The binder covered a largely nonpolar helical face on a response regulator from Xanthobacter, together with a neighbouring loop and the charged residues around their rim. All the structures and binding outcomes here are predictions drawn from modelled complexes, and none was measured.

The target sequence: MRDQPAGRGTILLVEDEPFVALLVQQVLEDHGFAVVVATHGRAALEQVERSRPGATWAGSAPLEGSLAAAPDALVLALVDMGLPDMDGGDVVRALRRLLPALPIVIATGYATEEIEAEFARVDGVAVIRKPYDGSTLRTTFQRFGIDLPEE

The starting design, a 68-residue minibinder: MREEEREEATAALIAAFRKYKRGEISERELIEAFAEYVEASRKDEDGNVINAVMLLLWLIRVRRRRNR

The target's helical face ran from Pro18 to His31, and its loop from Lys130 to Asp133. The binder's first helix laid Thr10, Leu13, Ile14 and Phe17 on that face, and its second contributed Phe34 and Tyr37. Its third helix, carrying Asn51, Leu55, Trp58 and Leu59, spanned face and loop. Each variant was made from the current lead, initially the starting design, and compared with it. Replacements were carried forward only when a variant became the lead.

T10I/F17V/R18P ranked worse. In the binder's first helix, Phe17 had rested on target Phe19, Leu22, Leu23 and Gln26, and the smaller valine no longer reached Leu23. Ile10 met target Pro18 just as threonine had. Binder Arg18 had only grazed the target, but proline there may have disturbed the helix.

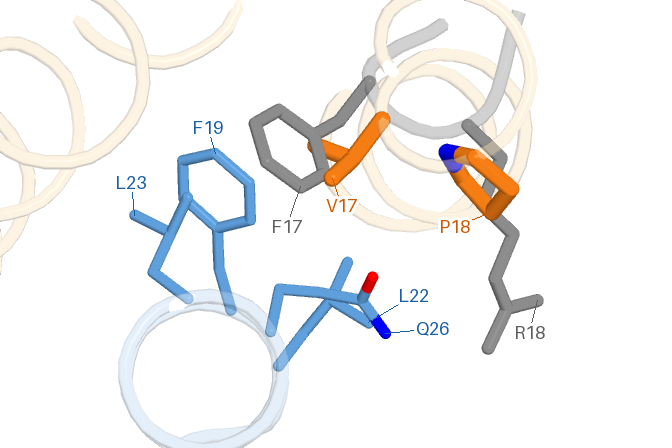
F17V and R18P near target Phe19, Leu22, Leu23 and Gln26, with old side chains gray, new ones orange and target residues blue. In every panel, a dashed line is a polar contact in that particular model; only those that persist from model to model count as bonds in the text.

With F17N/L59I, the modelled interaction got weaker. Binder Asn17 hydrogen-bonded to target Gln26 but lost Leu23, while Ile59 in the third helix kept target Leu23 and Val27 and let go of Gln26. A polar bond apparently did not make up for reduced nonpolar coverage.

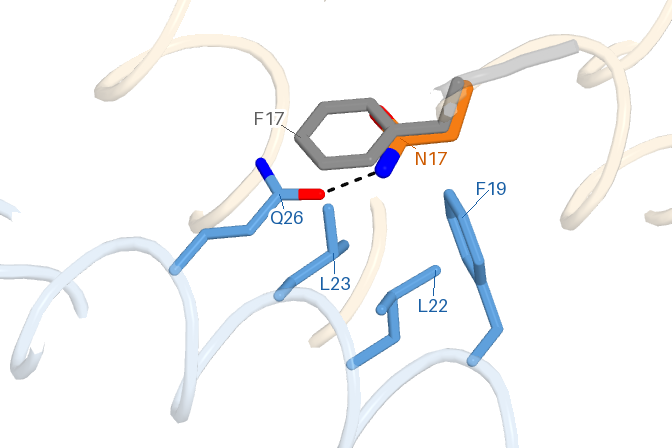
F17N beside target Phe19, Leu22, Leu23 and Gln26.

K21S/A52Y/M54R was predicted to be very harmful. Binder Lys21, Ala52 and Met54 had touched target Gln26, Phe19 and Pro131, respectively. The variant could not be placed reliably, so its contacts were unknown. Crowding by tyrosine in a space fitted to alanine was one plausible cause.

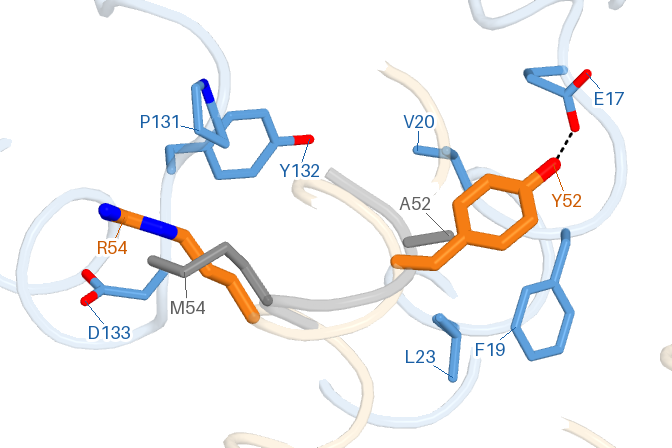
A52Y and M54R near target Phe19, Val20, Pro131 and Tyr132.

R6N/N51W ranked far worse and yielded no trustworthy complex. Binder Arg6 had merely brushed target Glu17, whereas Asn51 had nestled against the target loop and hydrogen-bonded to the backbone of Tyr132. A bulky tryptophan probably could not reproduce that close polar fit.

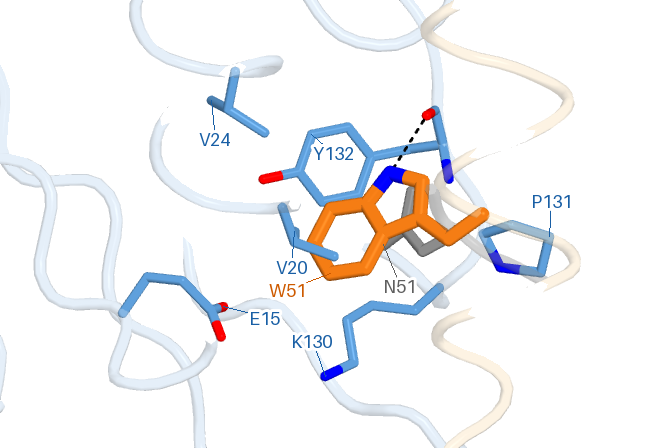
N51W next to target Lys130, Pro131 and Tyr132.

F17V/D46E/W58E made the modelled interaction much weaker. Binder Trp58 had covered target Val27, His31, Asp133 and Gly134. Glutamate formed a salt bridge with target Arg138 but gave up His31 and Asp133, and binder Val17 lost target Leu23 and Gln26. Position 46, in a binder loop, had no lasting contact either way, so removing the aromatic rings was the likelier cost.

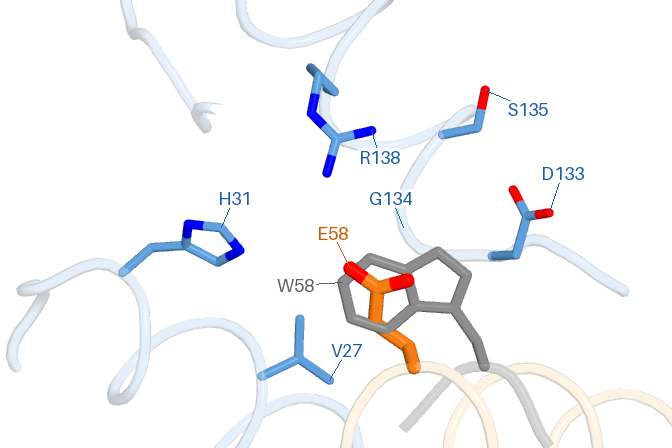
W58E among target Val27, His31, Asp133 and Arg138.

For L13Y/L55P, the prediction was severe harm, with no dependable binding arrangement. Binder Leu13 had touched target Phe19, and Leu55 had sat between target Leu23, Val24, Tyr132 and Asp133. Proline would be expected to shrink that central packing and strain the third helix, although Tyr13 may also have contributed.

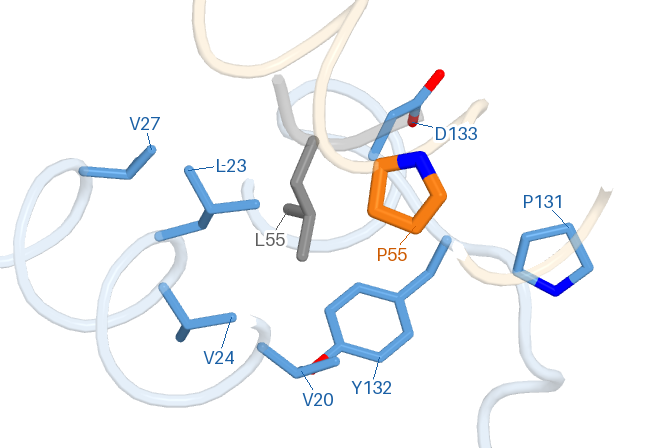
L55P facing target Leu23, Val24, Tyr132 and Asp133.

The variant I14S/N48D/W58Q ranked worse. Binder Asp48 turned a hydrogen bond with target Lys130 into a salt bridge, but lay near the like charges of target Glu15, Glu17 and Asp80. Ser14 surrendered isoleucine's packing against target Pro18 and Leu22, and Gln58 exchanged the ring's broad contact for a bond to the target's Gly134 backbone. Repulsion and lost packing could both have mattered.

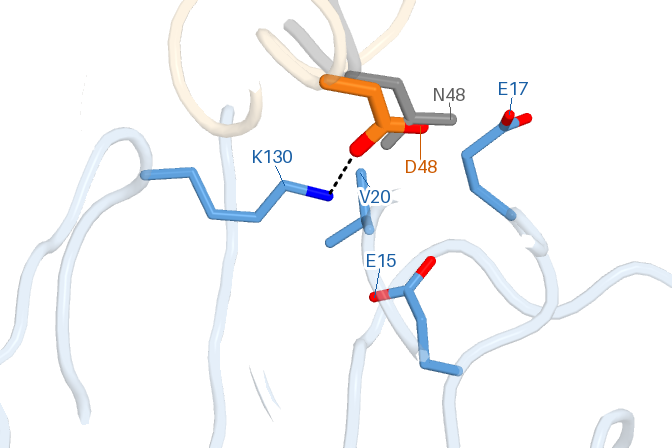
N48D near target Glu15, Glu17, Val20 and Lys130.

I14M/I25V/M54S ranked far better and became the current lead. Flexible Met14 in the binder's first helix kept target Pro18 and Leu22 and also reached Phe19. In the third helix, Ser54 traded methionine's contact with target Pro131 for a hydrogen bond to the Tyr132 backbone. Binder loop position 25 stayed off the interface. Either new contact might explain the gain, since neither was tested alone.

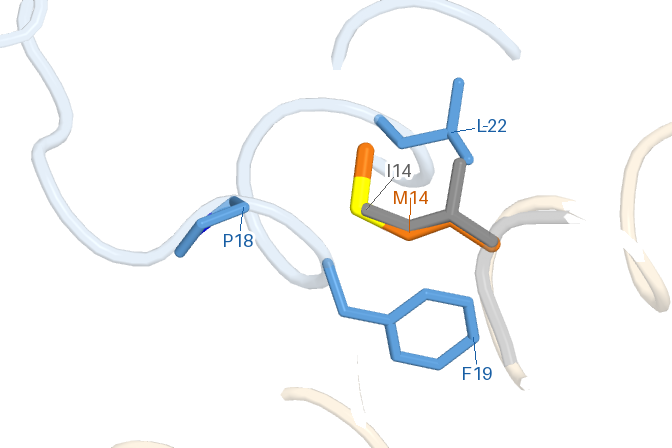
I14M against target Pro18, Phe19 and Leu22.

The modelled interaction became much weaker with K21N/N51D/W58T. Binder Asp51 formed a salt bridge with target Lys130, but both it and Ser54 lost their bonds to the target's Tyr132 backbone. Thr58 hardly reached the surface that tryptophan had covered. New hydrogen bonds, including one from Asn21 to target Gln26, seemed poor compensation.

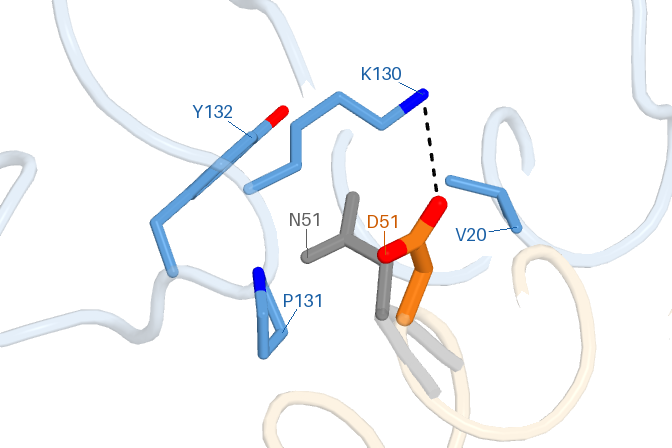
N51D beside target Lys130, Pro131 and Tyr132.

L13W/M14Q/L55Y was predicted to do great harm, and its position on the target was uncertain. Binder Leu13 and Met14 had both leaned on target Phe19, with Leu55 lodged between the target's helix and loop. Larger rings may have overfilled these sites, while glutamine made position 14 more polar.

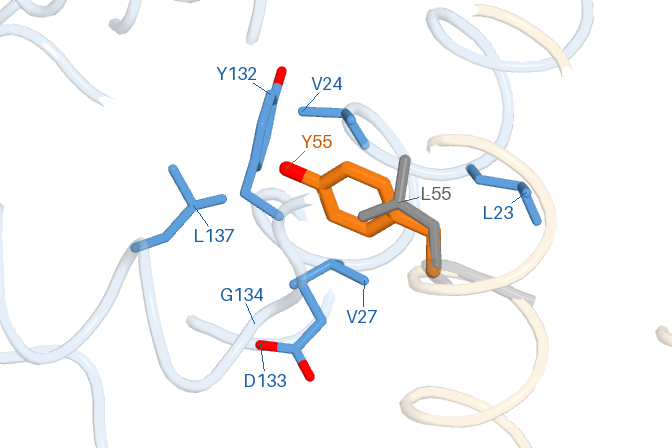
L55Y among target Leu23, Val24, Val27 and Tyr132.

T10L/I50D/A52V ranked far worse. Binder Leu10 added contact with target Phe19, and Val52 with target Leu23, but binder Phe34 left Phe19 and Tyr37 lost its bond to target Glu17. The added bulk may have displaced the second helix. Asp50 also put a charge against target Pro131, where isoleucine had offered a nonpolar surface.

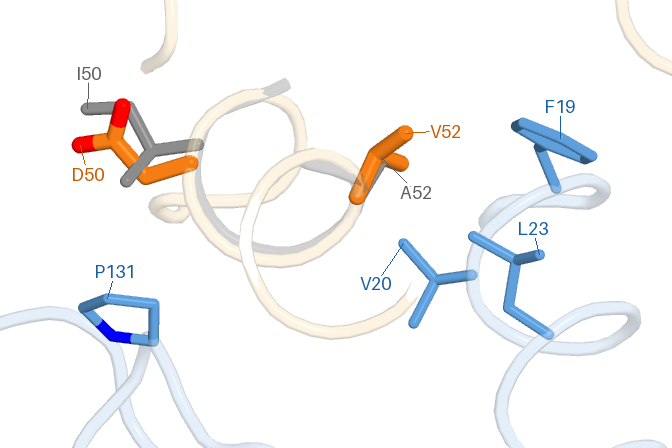
A52V and I50D near target Phe19, Val20, Leu23 and Pro131.

Under A52P/S54H/L56Y, the predicted interaction weakened sharply, and no reliable complex emerged. All the replacements lay in the binder's third helix, where Ala52 had met target Phe19, Ser54 the Tyr132 backbone and Leu56 target Leu23. Helix distortion by proline and crowding by the rings were both possible.

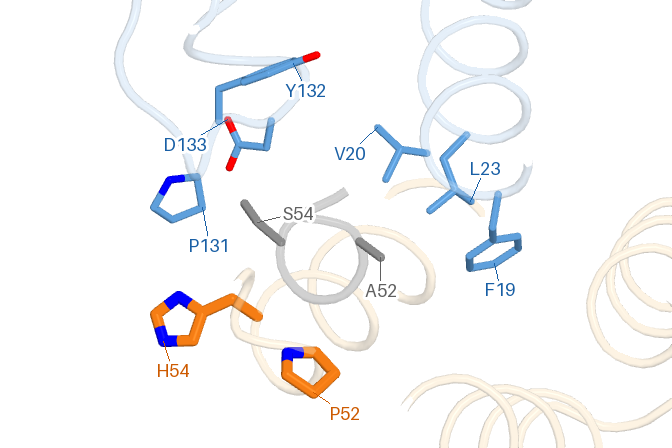
A52P and S54H, laid onto the earlier design's pose, near target Phe19, Pro131 and Tyr132.

N51M/L55Y/R66E ranked far worse, leaving the binding geometry unresolved. Methionine lacked the amide with which binder Asn51 had bonded to target Tyr132, and tyrosine may again have been too large for position 55. Binder Arg66 had only skimmed target Asp30 and Glu151, though glutamate there could have been repelled.

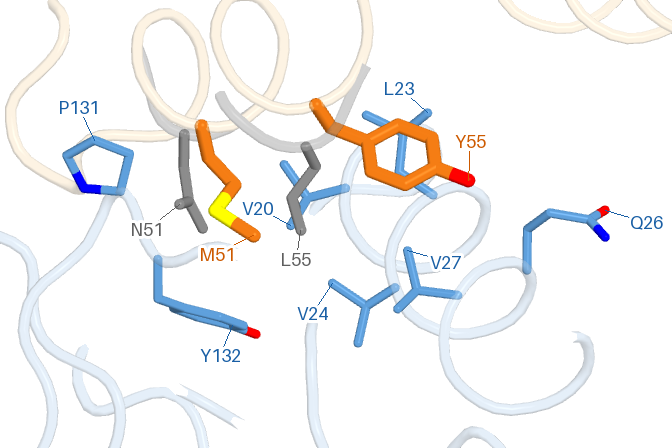
L55Y and N51M facing target Leu23, Val24, Pro131 and Tyr132.

K21R/Y37F strengthened the modelled interaction and became the current lead. Binder Arg21 kept lysine's contact with target Gln26 and added a salt bridge to Asp30. In the second helix, Phe37 lacked the hydroxyl that had bonded to target Glu17, while binder Asn48 gained a hydrogen bond to target Lys130. The salt bridge was a plausible source of the gain, but was not isolated.

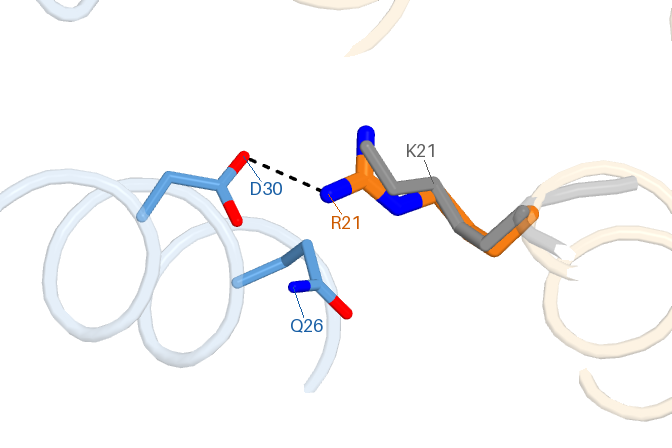
K21R beside target Gln26 and Asp30.

F37Y/N48S/W58Y ranked about the same, so the lead stood. Binder Tyr37 recovered its bond to target Glu17, and Ser48 lost the one to target Lys130. Tyr58 retained most of tryptophan's packing, leaving target His31 but hydrogen-bonding to Arg138. Gains and losses may have cancelled.

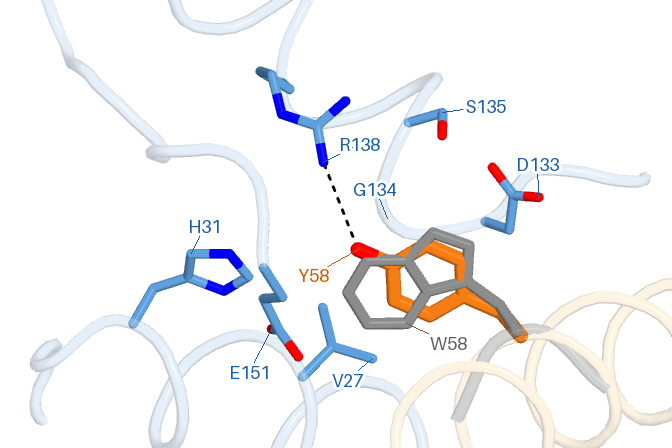
W58Y among target Val27, His31, Asp133 and Arg138.

N48S/R68Q was predicted to be harmless but no help, and was not kept. Binder Ser48 still touched target Glu17 without bonding to Lys130, and terminal position 68 had no persistent contact before or after. The hydrogen bond from Asn48 therefore seemed dispensable.

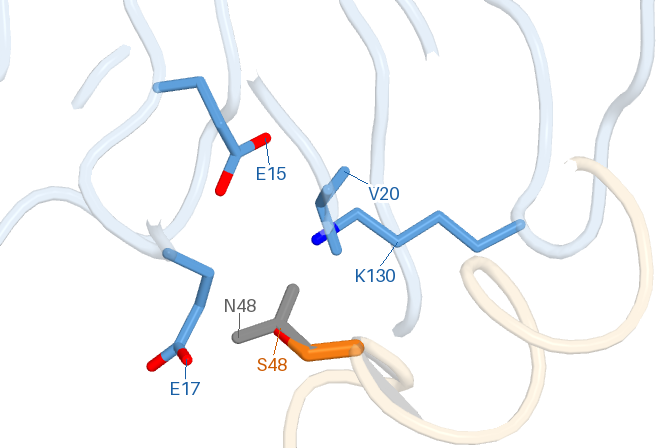
N48S near target Glu15, Glu17, Val20 and Lys130.

L13V/W58Y/V62A was predicted to be helpful and became the current lead. Binder Tyr58 lay against target Val27, Asp133 and Gly134 and hydrogen-bonded to both His31 and Arg138. Val13 kept contact with target Phe19, now joined by binder Phe37, while Ala62 lost valine's contact with target Glu151. A ring with a polar tip appeared to suit this edge, but W58Y had also occurred in a neutral variant, so the gain may have depended on its companions.

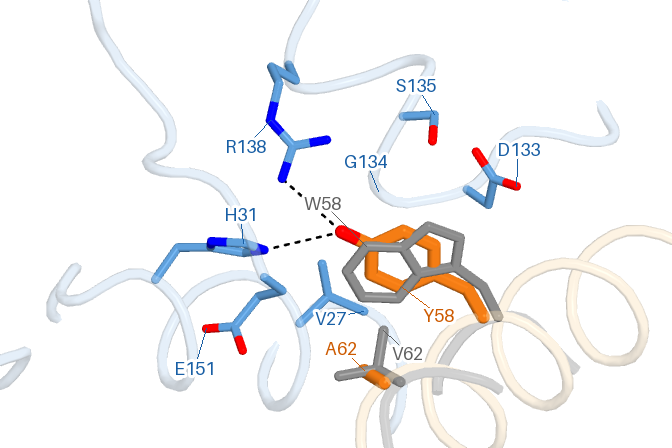
W58Y and V62A near target Val27, His31, Arg138 and Glu151.

N48K/L56Y ranked far worse. Binder Lys48 left target Lys130 for salt bridges with Glu15, Asp16 and Asp80, and Tyr56 extended from target Leu23 to Gln26 and Val27. However, the binder shifted, and its Met14 came away from target Pro18 and Leu22. The new contacts apparently came at the expense of the first helix's seating.

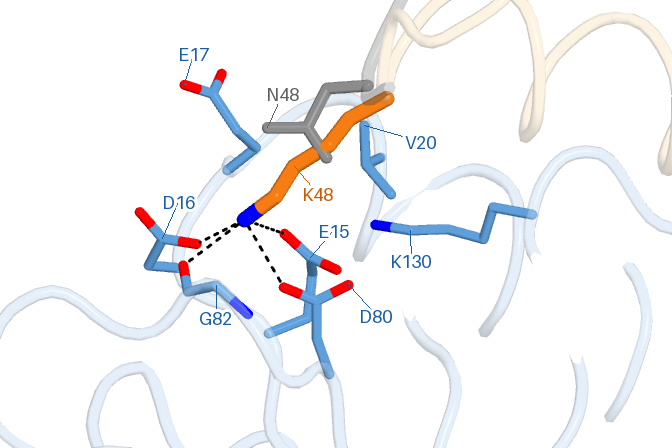
N48K among target Glu15, Asp16, Asp80 and Lys130.

The best design overall carried L13V/I14M/K21R/I25V/Y37F/M54S/W58Y/V62A. It ranked far better than the start, and its interface was predicted with confidence.

Its sequence: MREEEREEATAAVMAAFRKYRRGEVSERELIEAFAEFVEASRKDEDGNVINAVSLLLYLIRARRRRNR

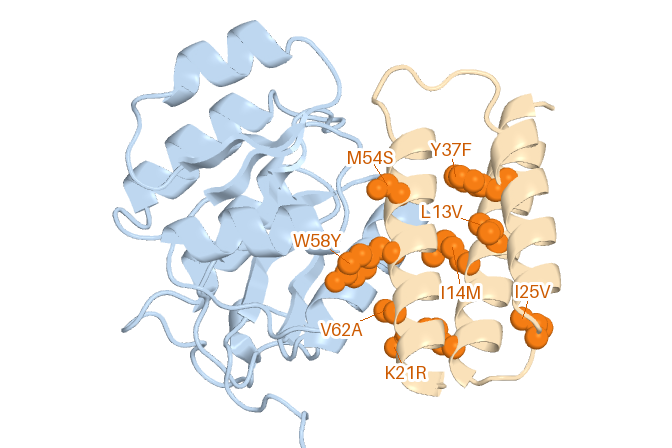
The final complex, with the target pale blue, the binder pale orange and side chains that differ from the start as orange spheres.

The predictions favored a closely fitted nonpolar centre. Binder Met14 and aromatic Phe17 covered the region around target Phe19 and Leu22, small Ala52 sat against Phe19, and leucines at 55, 56 and 59 surrounded target Leu23. Along the target loop, the preference was for compact, neutral polar side chains, Asn51 and Ser54, bonded to the Tyr132 backbone. At the rim, the best design paired Arg21 with target Asp30 and kept a ring at 58, with tyrosine reaching target His31 and Arg138.

Because replacements came in groups, the features to avoid remained inferences: proline within the binder's helices, extra bulk at 51, 52, 55 or 56, loss of the ring at 17 or 58, and charge at 48, 50 or 51. New salt bridges were favored only when the central packing and the bonds to the target's backbone survived.